Tuning a nanobody against the nucleoid-associated protein FJZ97_02350

The target is the nucleoid-associated protein FJZ97_02350 from a Chloroflexota bacterium, possibly just one domain of it. The site combines a glycine-rich loop, the strands flanking it and neighbouring helices. All structures and binding outcomes here are computed predictions, with no experimental measurement behind them.

Target sequence: MLSQVQRMQAELAQAQADLADQTIEASAGGGAVKVVMTGTQECRSITIDPGLLQSGDTGMVQDLVLLAVNQAIRDSQLLAARRLGPLTGGLAP

Starting nanobody: QVQLVESGGGLVQPGGSLRLSCAASGITFSRYIVGWYRQAPGKQRELVARSVTASVTVYADSVKGRFTISRDNDKSTVYLQMNSLKPEDTAVYYCNIIPIYAANEEEDQSWGQGTQVTVSS

Computed backbone of the complex, before any changes:
Amino acid sequence: MLSQVQRMQAELAQAQADLADQTIEASAGGGAVKVVMTGTQECRSITIDPGLLQSGDTGMVQDLVLLAVNQAIRDSQLLAARRLGPLTGGLAP
Amino acid sequence: QVQLVESGGGLVQPGGSLRLSCAASGITFSRYIVGWYRQAPGKQRELVARSVTASVTVYADSVKGRFTISRDNDKSTVYLQMNSLKPEDTAVYYCNIIPIYAANEEEDQSWGQGTQVTVSS
Repeated sequence: MLSQVQRMQAELAQAQADLADQTIEASAGGGAVKVVMTGTQECRSITIDPGLLQSGDTGMVQDLVLLAVNQAIRDSQLLAARRLGPLTGGLAP
Repeated sequence: QVQLVESGGGLVQPGGSLRLSCAASGITFSRYIVGWYRQAPGKQRELVARSVTASVTVYADSVKGRFTISRDNDKSTVYLQMNSLKPEDTAVYYCNIIPIYAANEEEDQSWGQGTQVTVSS
């Protein structure tokens, strides 16, 4: 029925809107790098401990940022899957 | 693989000092986050101090200004200098290490056996 499709579309739109306002925080290096990301994978902030920057080890900073960002992406995907799973019968990519 | 051996615990009067040591074998110490946790009877294990690098350290609020973490990478040893000890600091103190690039810090961490610190008159 057309009304069931319209209801599903409205619920999916609301879920996407909710996810855009929900955040997760991922970290690497024991909290030396932190990344905040939305459920729609928008990066809202990156925080790097000033002592890490002062060490002069740019490779370590780059590696920890990569780890934190990649973890934030995975956590954002899990957040989205939990929100969308009930709406899509558990097949949400 | 990694063995952690704590030492330096004991009985001390309030206001006293102790220095804990944790020696590690089989690792390049500079590639690890090193730290100290403690667990009092009936309480959950809690972070006391953590050293990510020599210049990146974190302390629990209850120990700031009294405890100092340091590391000697050449000796693969981490220290906890504990000053102005209080009865509330009584606990088993555990050494902890995590590879600095660990993808899952909880799964990749290693713990020592613990050393008892008792602050009592």

Numbering runs sequentially along each chain and follows no antibody scheme. Substitutions are always in the binder, and each step is compared with the baseline, the best design so far.

Step 1, Val52Thr+Glu105Lys, ranks far lower. In the baseline, Val52 in CDR2 rests against target Gly29, and Glu105 in CDR3 hydrogen bonds to the backbone of target Gly30. The variant has no reliable pose. Either the added hydroxyl or the reversed charge could disturb the fit around the glycine loop.

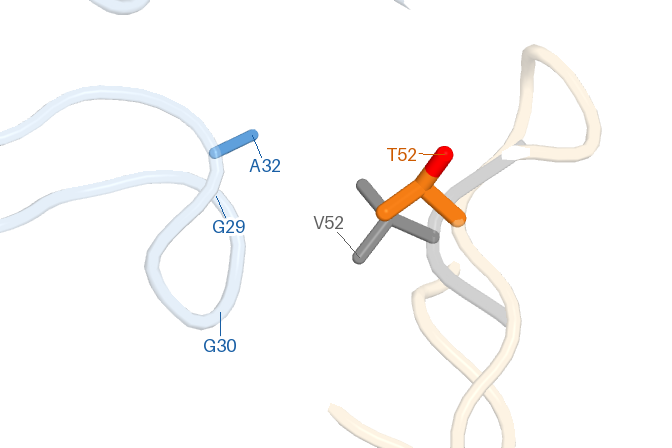
Val52Thr overlaid on the baseline pose near target Gly29, Gly30 and Ala32, with the old side chain gray, the new one orange and the target blue. Each close-up shows one of several predicted models, with close polar atoms joined by dashes; the text counts only contacts that most of the models share.

Step 2, Val58Asn, leaves the ranking about level. This CDR2 valine has no consistent contact, and asparagine only grazes target Gly30 and Asp49, apparently too lightly to matter. The starting design remains the baseline.

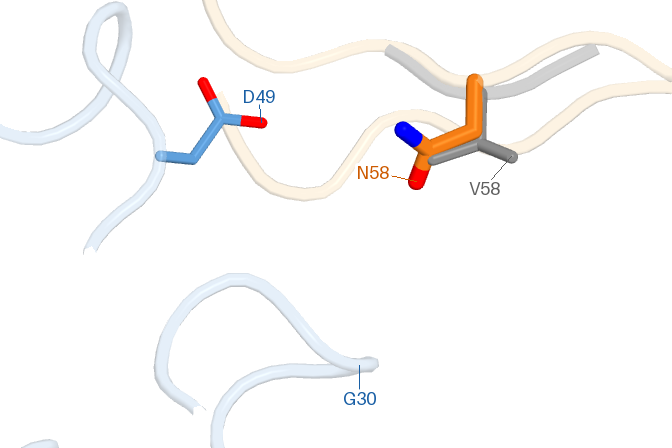
Val58Asn beside target Gly30 and Asp49.

In step 3, Glu105Asp is predicted to destabilize the complex. Aspartate keeps the charge but is one methylene shorter, and the pose becomes uncertain. It may be unable to reach the target Gly30 backbone as glutamate does.

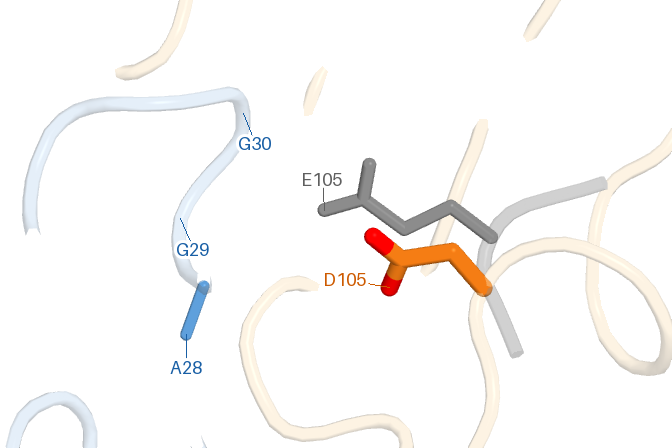
Glu105Asp near target Ala28, Gly29 and Gly30.

Step 4, Ser55Lys, makes little difference to predicted binding. The CDR2 serine hydrogen bonds to the backbone of target Gly51, whereas lysine simply lies against that residue. The exchange looks roughly even and is not kept.

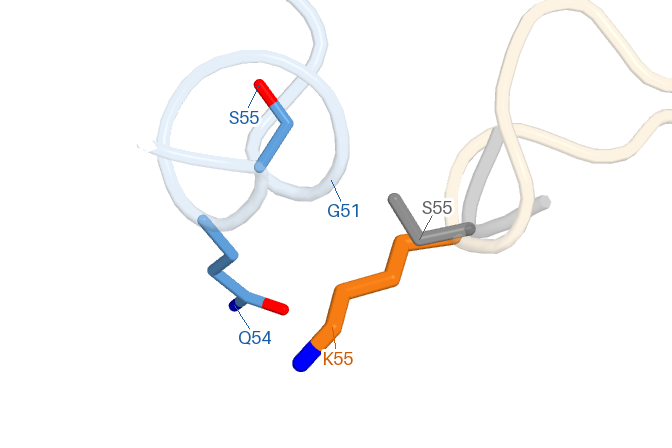
Ser55Lys with target Gly51, Gln54 and Ser55.

With Val56Pro+Glu105Arg in step 5, the modelled interface deteriorates. Val56 in CDR2 sits against target Asp49, Gly51 and Leu52, while Glu105 bonds to the glycine loop. No dependable pose emerges for the variant. Proline's backbone restriction and arginine's opposite charge are both plausible causes.

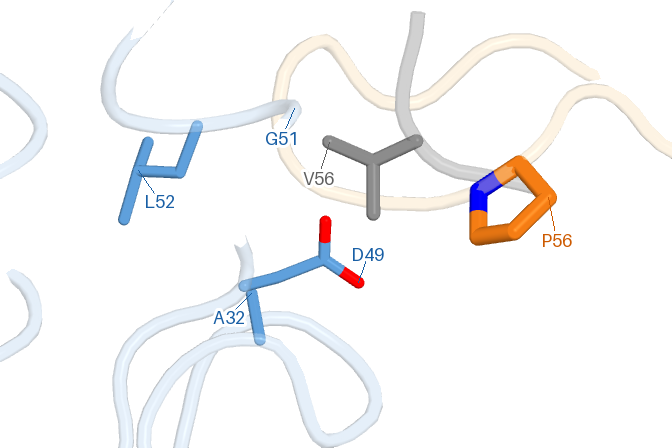
Val56Pro among target Ala32, Asp49, Gly51 and Leu52.

Step 6, Tyr101Leu, ranks about the same. This CDR3 tyrosine covers target Met60, Asp63, Leu64 and Leu67, a largely hydrophobic helical patch. Leucine gives up Met60 but holds the rest, which suggests nonpolar bulk matters more than the ring or hydroxyl. The baseline keeps tyrosine.

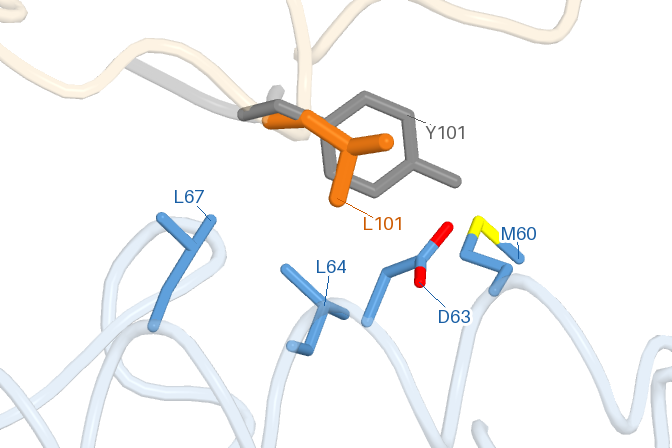
Tyr101Leu against target Met60, Asp63, Leu64 and Leu67.

Ser55Val+Ile100Val, step 7, is expected to hurt. It removes the hydroxyl that bonds to target Gly51 and shortens the CDR3 side chain touching target Met60, leaving the placement uncertain. Since lysine is tolerated at binder position 55, I suspect the trimmed isoleucine, though valine may behave differently from lysine.

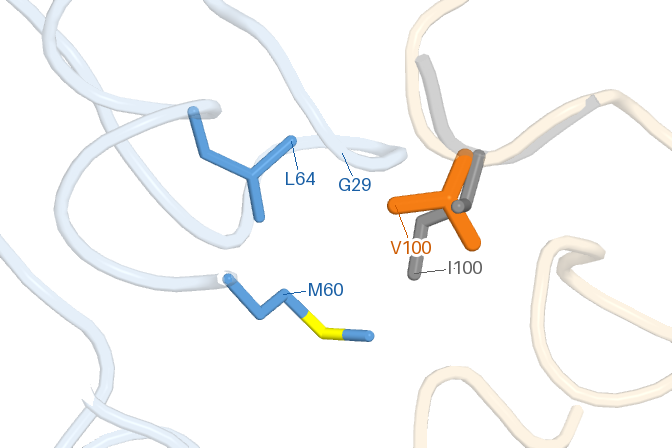
Ile100Val near target Gly29, Met60 and Leu64.

Step 8, Ile33Glu+Val52Gly, is predicted to diminish binding sharply. Ile33 in CDR1 and Val52 both lean on target Gly29, and the model cannot place the variant with confidence. Putting a charge at one position and deleting the side chain at the other probably strips the loop of its nonpolar cover.

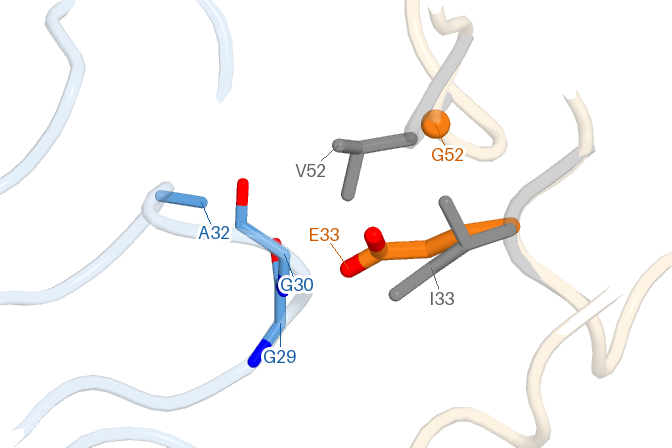
Ile33Glu+Val52Gly overlaid on the baseline pose by target Gly29, Gly30 and Ala32.

In step 9, Val56Ala+Val58Asn ranks higher. Alanine stays against target Gly51 and Leu52 but releases Asp49, which Asn58 brushes. New packing appears between binder Val52 and target Ala32, binder Thr53 and target Ser55, and binder Ser55 and target Gly51. Val58Asn alone was neutral, so the smaller residue at 56, alone or with asparagine, probably lets CDR2 settle closer. This becomes the baseline.

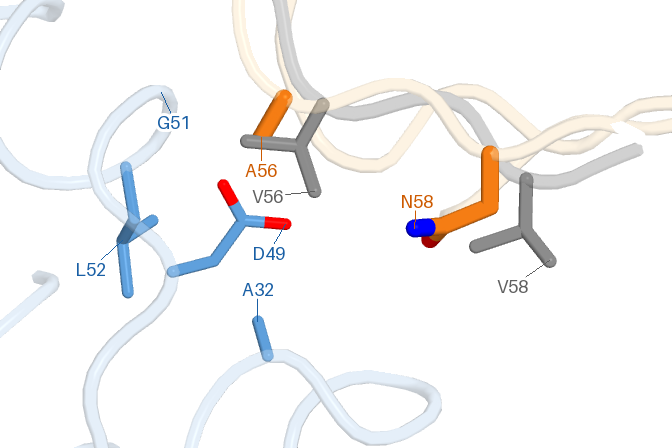
Val56Ala+Val58Asn with target Ala32, Asp49, Gly51 and Leu52.

Step 10, Val52Ala+Ala56Gly, is expected to hurt badly. It cuts back the side chain on target Ala32 and removes the methyl facing target Gly51 and Leu52. No convincing pose remains, perhaps because CDR2 has too little packing surface or too much flexibility.

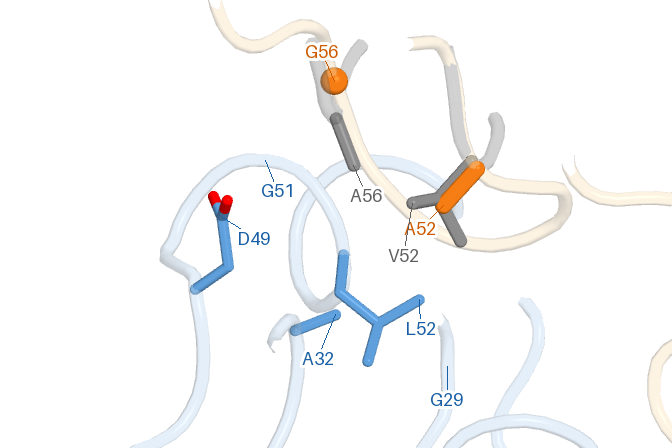
Val52Ala+Ala56Gly overlaid on the baseline pose near target Gly29, Ala32, Asp49, Gly51 and Leu52.

For step 11, Thr53Ile+Asn58Gln, the ranking hardly moves. Isoleucine trades threonine's contact with target Ser55 for the hydrophobic Leu52 and Met60, and glutamine reaches the target Gly30 backbone. Binder Val52 picks up target Gly29, but binder Ala56 loses target Leu52. The gains and losses seem to cancel, and neither substitution is kept.

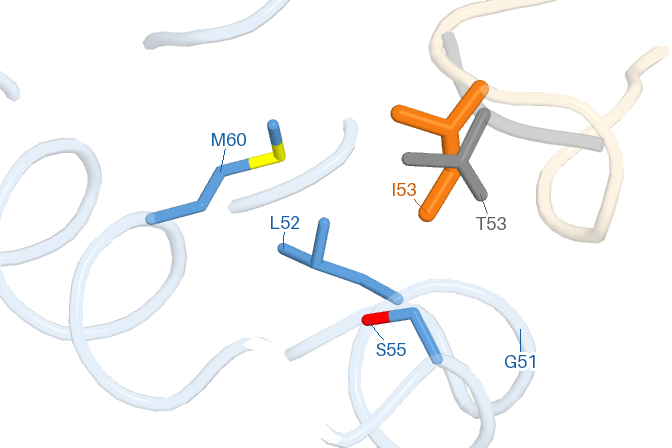
Thr53Ile beside target Gly51, Leu52, Ser55 and Met60.

Step 12, Tyr101Asn, is predicted to diminish binding. Of the helical patch that tyrosine covers, the small polar asparagine only skims target Leu67. Binder Arg31 comes in to touch target Met60 and form a salt bridge with Asp63, while binder Ser55 loses its bond to target Gly51. The new ion pair apparently cannot replace the hydrophobic cover.

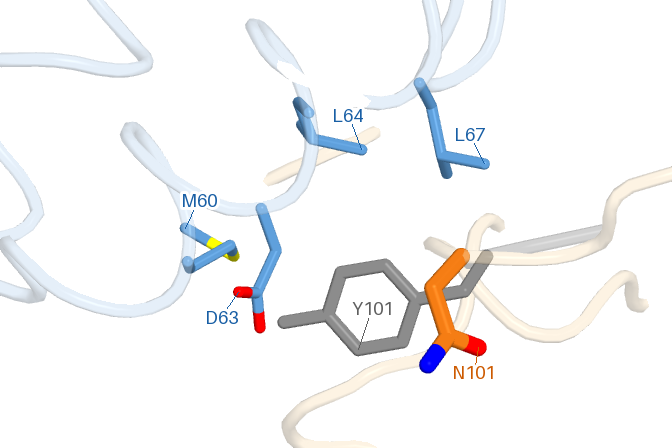
Tyr101Asn facing target Met60, Asp63, Leu64 and Leu67.

Ile100Asn+Tyr101Met in step 13 makes the modelled interface deteriorate severely. Both original residues touch target Met60, with tyrosine extending across the helix, and without them the pose is unresolved. Methionine is still hydrophobic, so the polar residue at 100 is the likelier cause, though it is not tested alone.

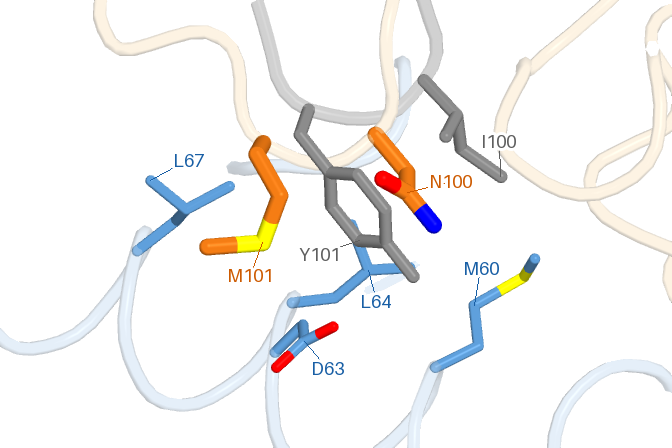
Ile100Asn+Tyr101Met near target Met60, Asp63, Leu64 and Leu67.

Step 14, Thr57Leu+Ala103Val, is predicted to stabilize the complex. Position 57 in CDR2 has no lasting contact before or after. In CDR3, valine just reaches target Leu67 where alanine made no steady contact, while binder Thr53 lets go of target Ser55. Extra nonpolar cover may help, but these contacts explain little and neither substitution can claim the credit. Both enter the baseline.

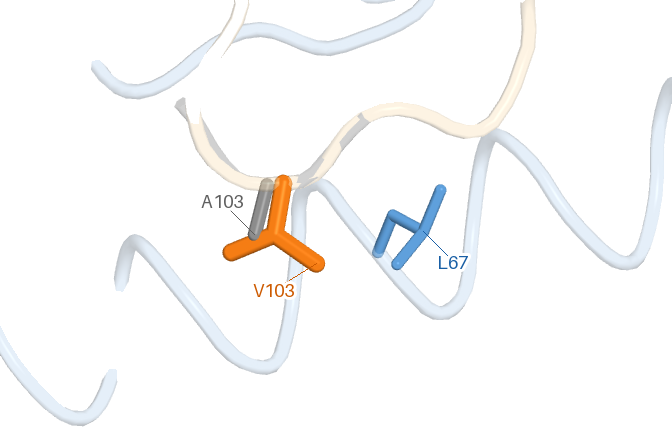
Ala103Val next to target Leu67.

With Ile33Ala in step 15, the modelled interface improves. Isoleucine presses on target Gly29, whereas alanine only lightly meets Gly29 and Gly30. Binder Arg50 now packs along target Gly30, Gly31 and Ala32, although binder Val52 leaves Ala32 and binder Ser55 leaves target Gly51. Removing bulk without adding charge seems to let the glycine loop nestle against the arginine. Ala33 is carried forward.

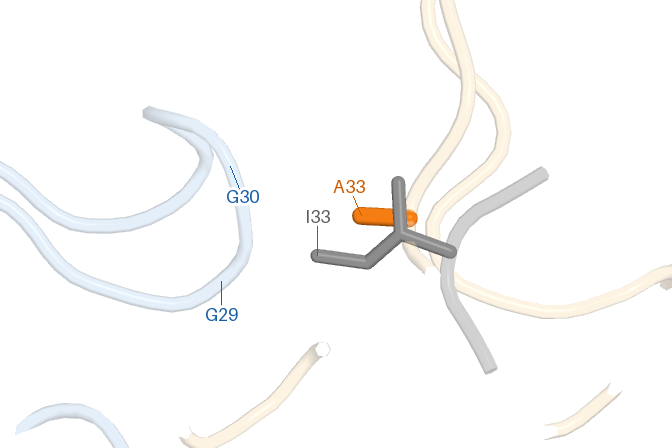
Ile33Ala by target Gly29 and Gly30.

Step 16, Ile98Pro+Tyr101His, is predicted to destabilize the complex greatly. Ile98 in CDR3 only grazes target Gly30, while Tyr101 covers the helical patch, and the variant yields no trustworthy pose. Histidine is smaller and more polar than tyrosine, and proline constrains the loop, so this pair alone cannot identify the cause.

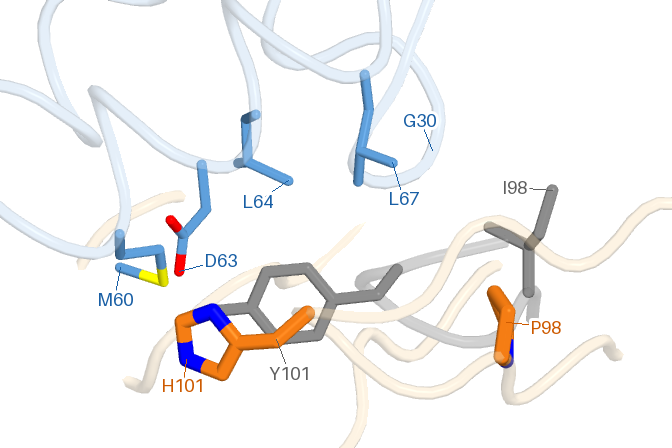
Ile98Pro+Tyr101His with target Gly30, Met60, Asp63, Leu64 and Leu67.

Step 17, Ile98Pro alone, is predicted to boost binding. Proline turns the light touch on target Gly30 into real packing. Binder Arg50 gains packing on target Asp49, and binder Asn104 hydrogen bonds to the backbone of target Ser27, including a main-chain pairing. Hydrogen bonds are lost from binder Asn58 to target Asp49 and from binder Glu105 to target Ser27 and Gly31. Proline may hold CDR3 in a shape suited to the strand. It joins the baseline, and the result points to histidine as the problem in step 16.

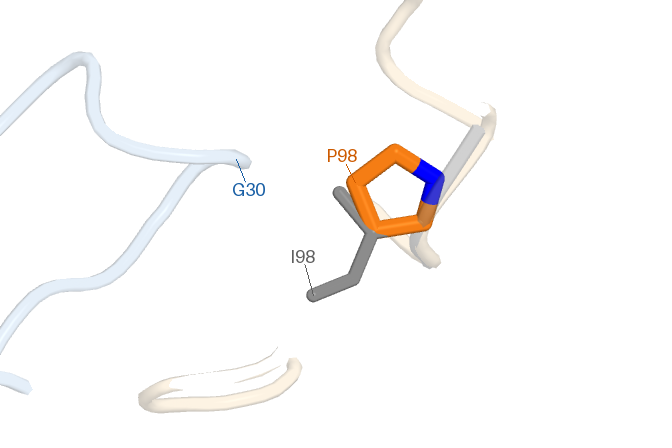
Ile98Pro beside target Gly30.

Ile100Val+Asn104Asp, step 18, ranks much lower. Ile100 pairs its backbone with target Gly29 and packs against Met60 and Leu64, while Asn104 bonds to target Ser27 and Asp75. The variant has no well-defined pose. Aspartate lacks asparagine's side-chain donor and would put a negative charge near Asp75, and valine offers less packing, so either could be responsible.

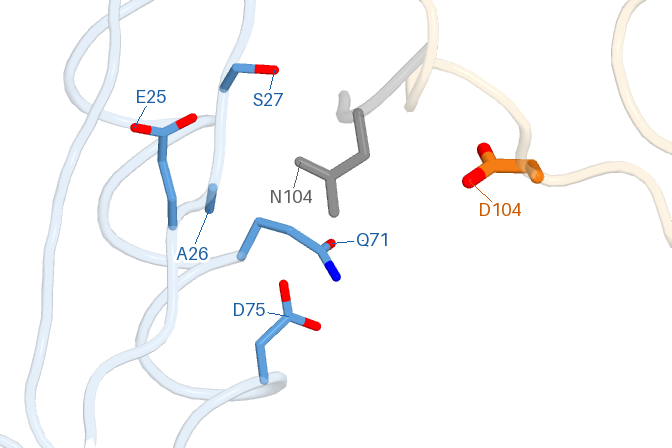
Asn104Asp overlaid on the baseline pose near target Glu25, Ala26, Ser27, Gln71 and Asp75.

The best design overall comes from step 17 and carries Ile33Ala+Val56Ala+Thr57Leu+Val58Asn+Ile98Pro+Ala103Val. It ranks far above the start, and its interface is predicted with confidence.

Final nanobody: QVQLVESGGGLVQPGGSLRLSCAASGITFSRYAVGWYRQAPGKQRELVARSVTASALNYADSVKGRFTISRDNDKSTVYLQMNSLKPEDTAVYYCNIPPIYAVNEEEDQSWGQGTQVTVSS

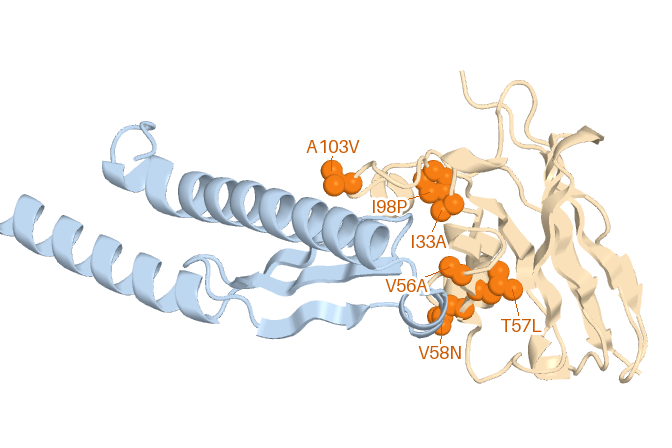
The final complex, with the target pale blue, the binder pale orange and side chains that differ from the start as orange spheres.

On the target's helical patch of Met60, Leu64 and Leu67, the predictions favor hydrophobic cover from binder Ile100, Tyr101 and Val103. Leucine is tolerated at 101, but the more polar asparagine and histidine are disfavored. Around the glycine loop they favor a compact fit, with binder Ala33 leaving room, Pro98 against target Gly30, and Arg50 lying along the loop and forming a salt bridge with target Asp49. Binder Ala56 suits target Leu52, and binder Asn104 supplies neutral hydrogen bonding to target Ser27 and Asp75.

The predictions also argue for keeping binder Val52 and Ile100, since every variant replacing either ranks lower, though always alongside a second substitution. Avoid shortening or reversing the charge of Glu105, at least in the starting context, and be wary of glycine at binder positions 52 and 56 or acidic residues at 33 and 104, each of which appears only in a pair.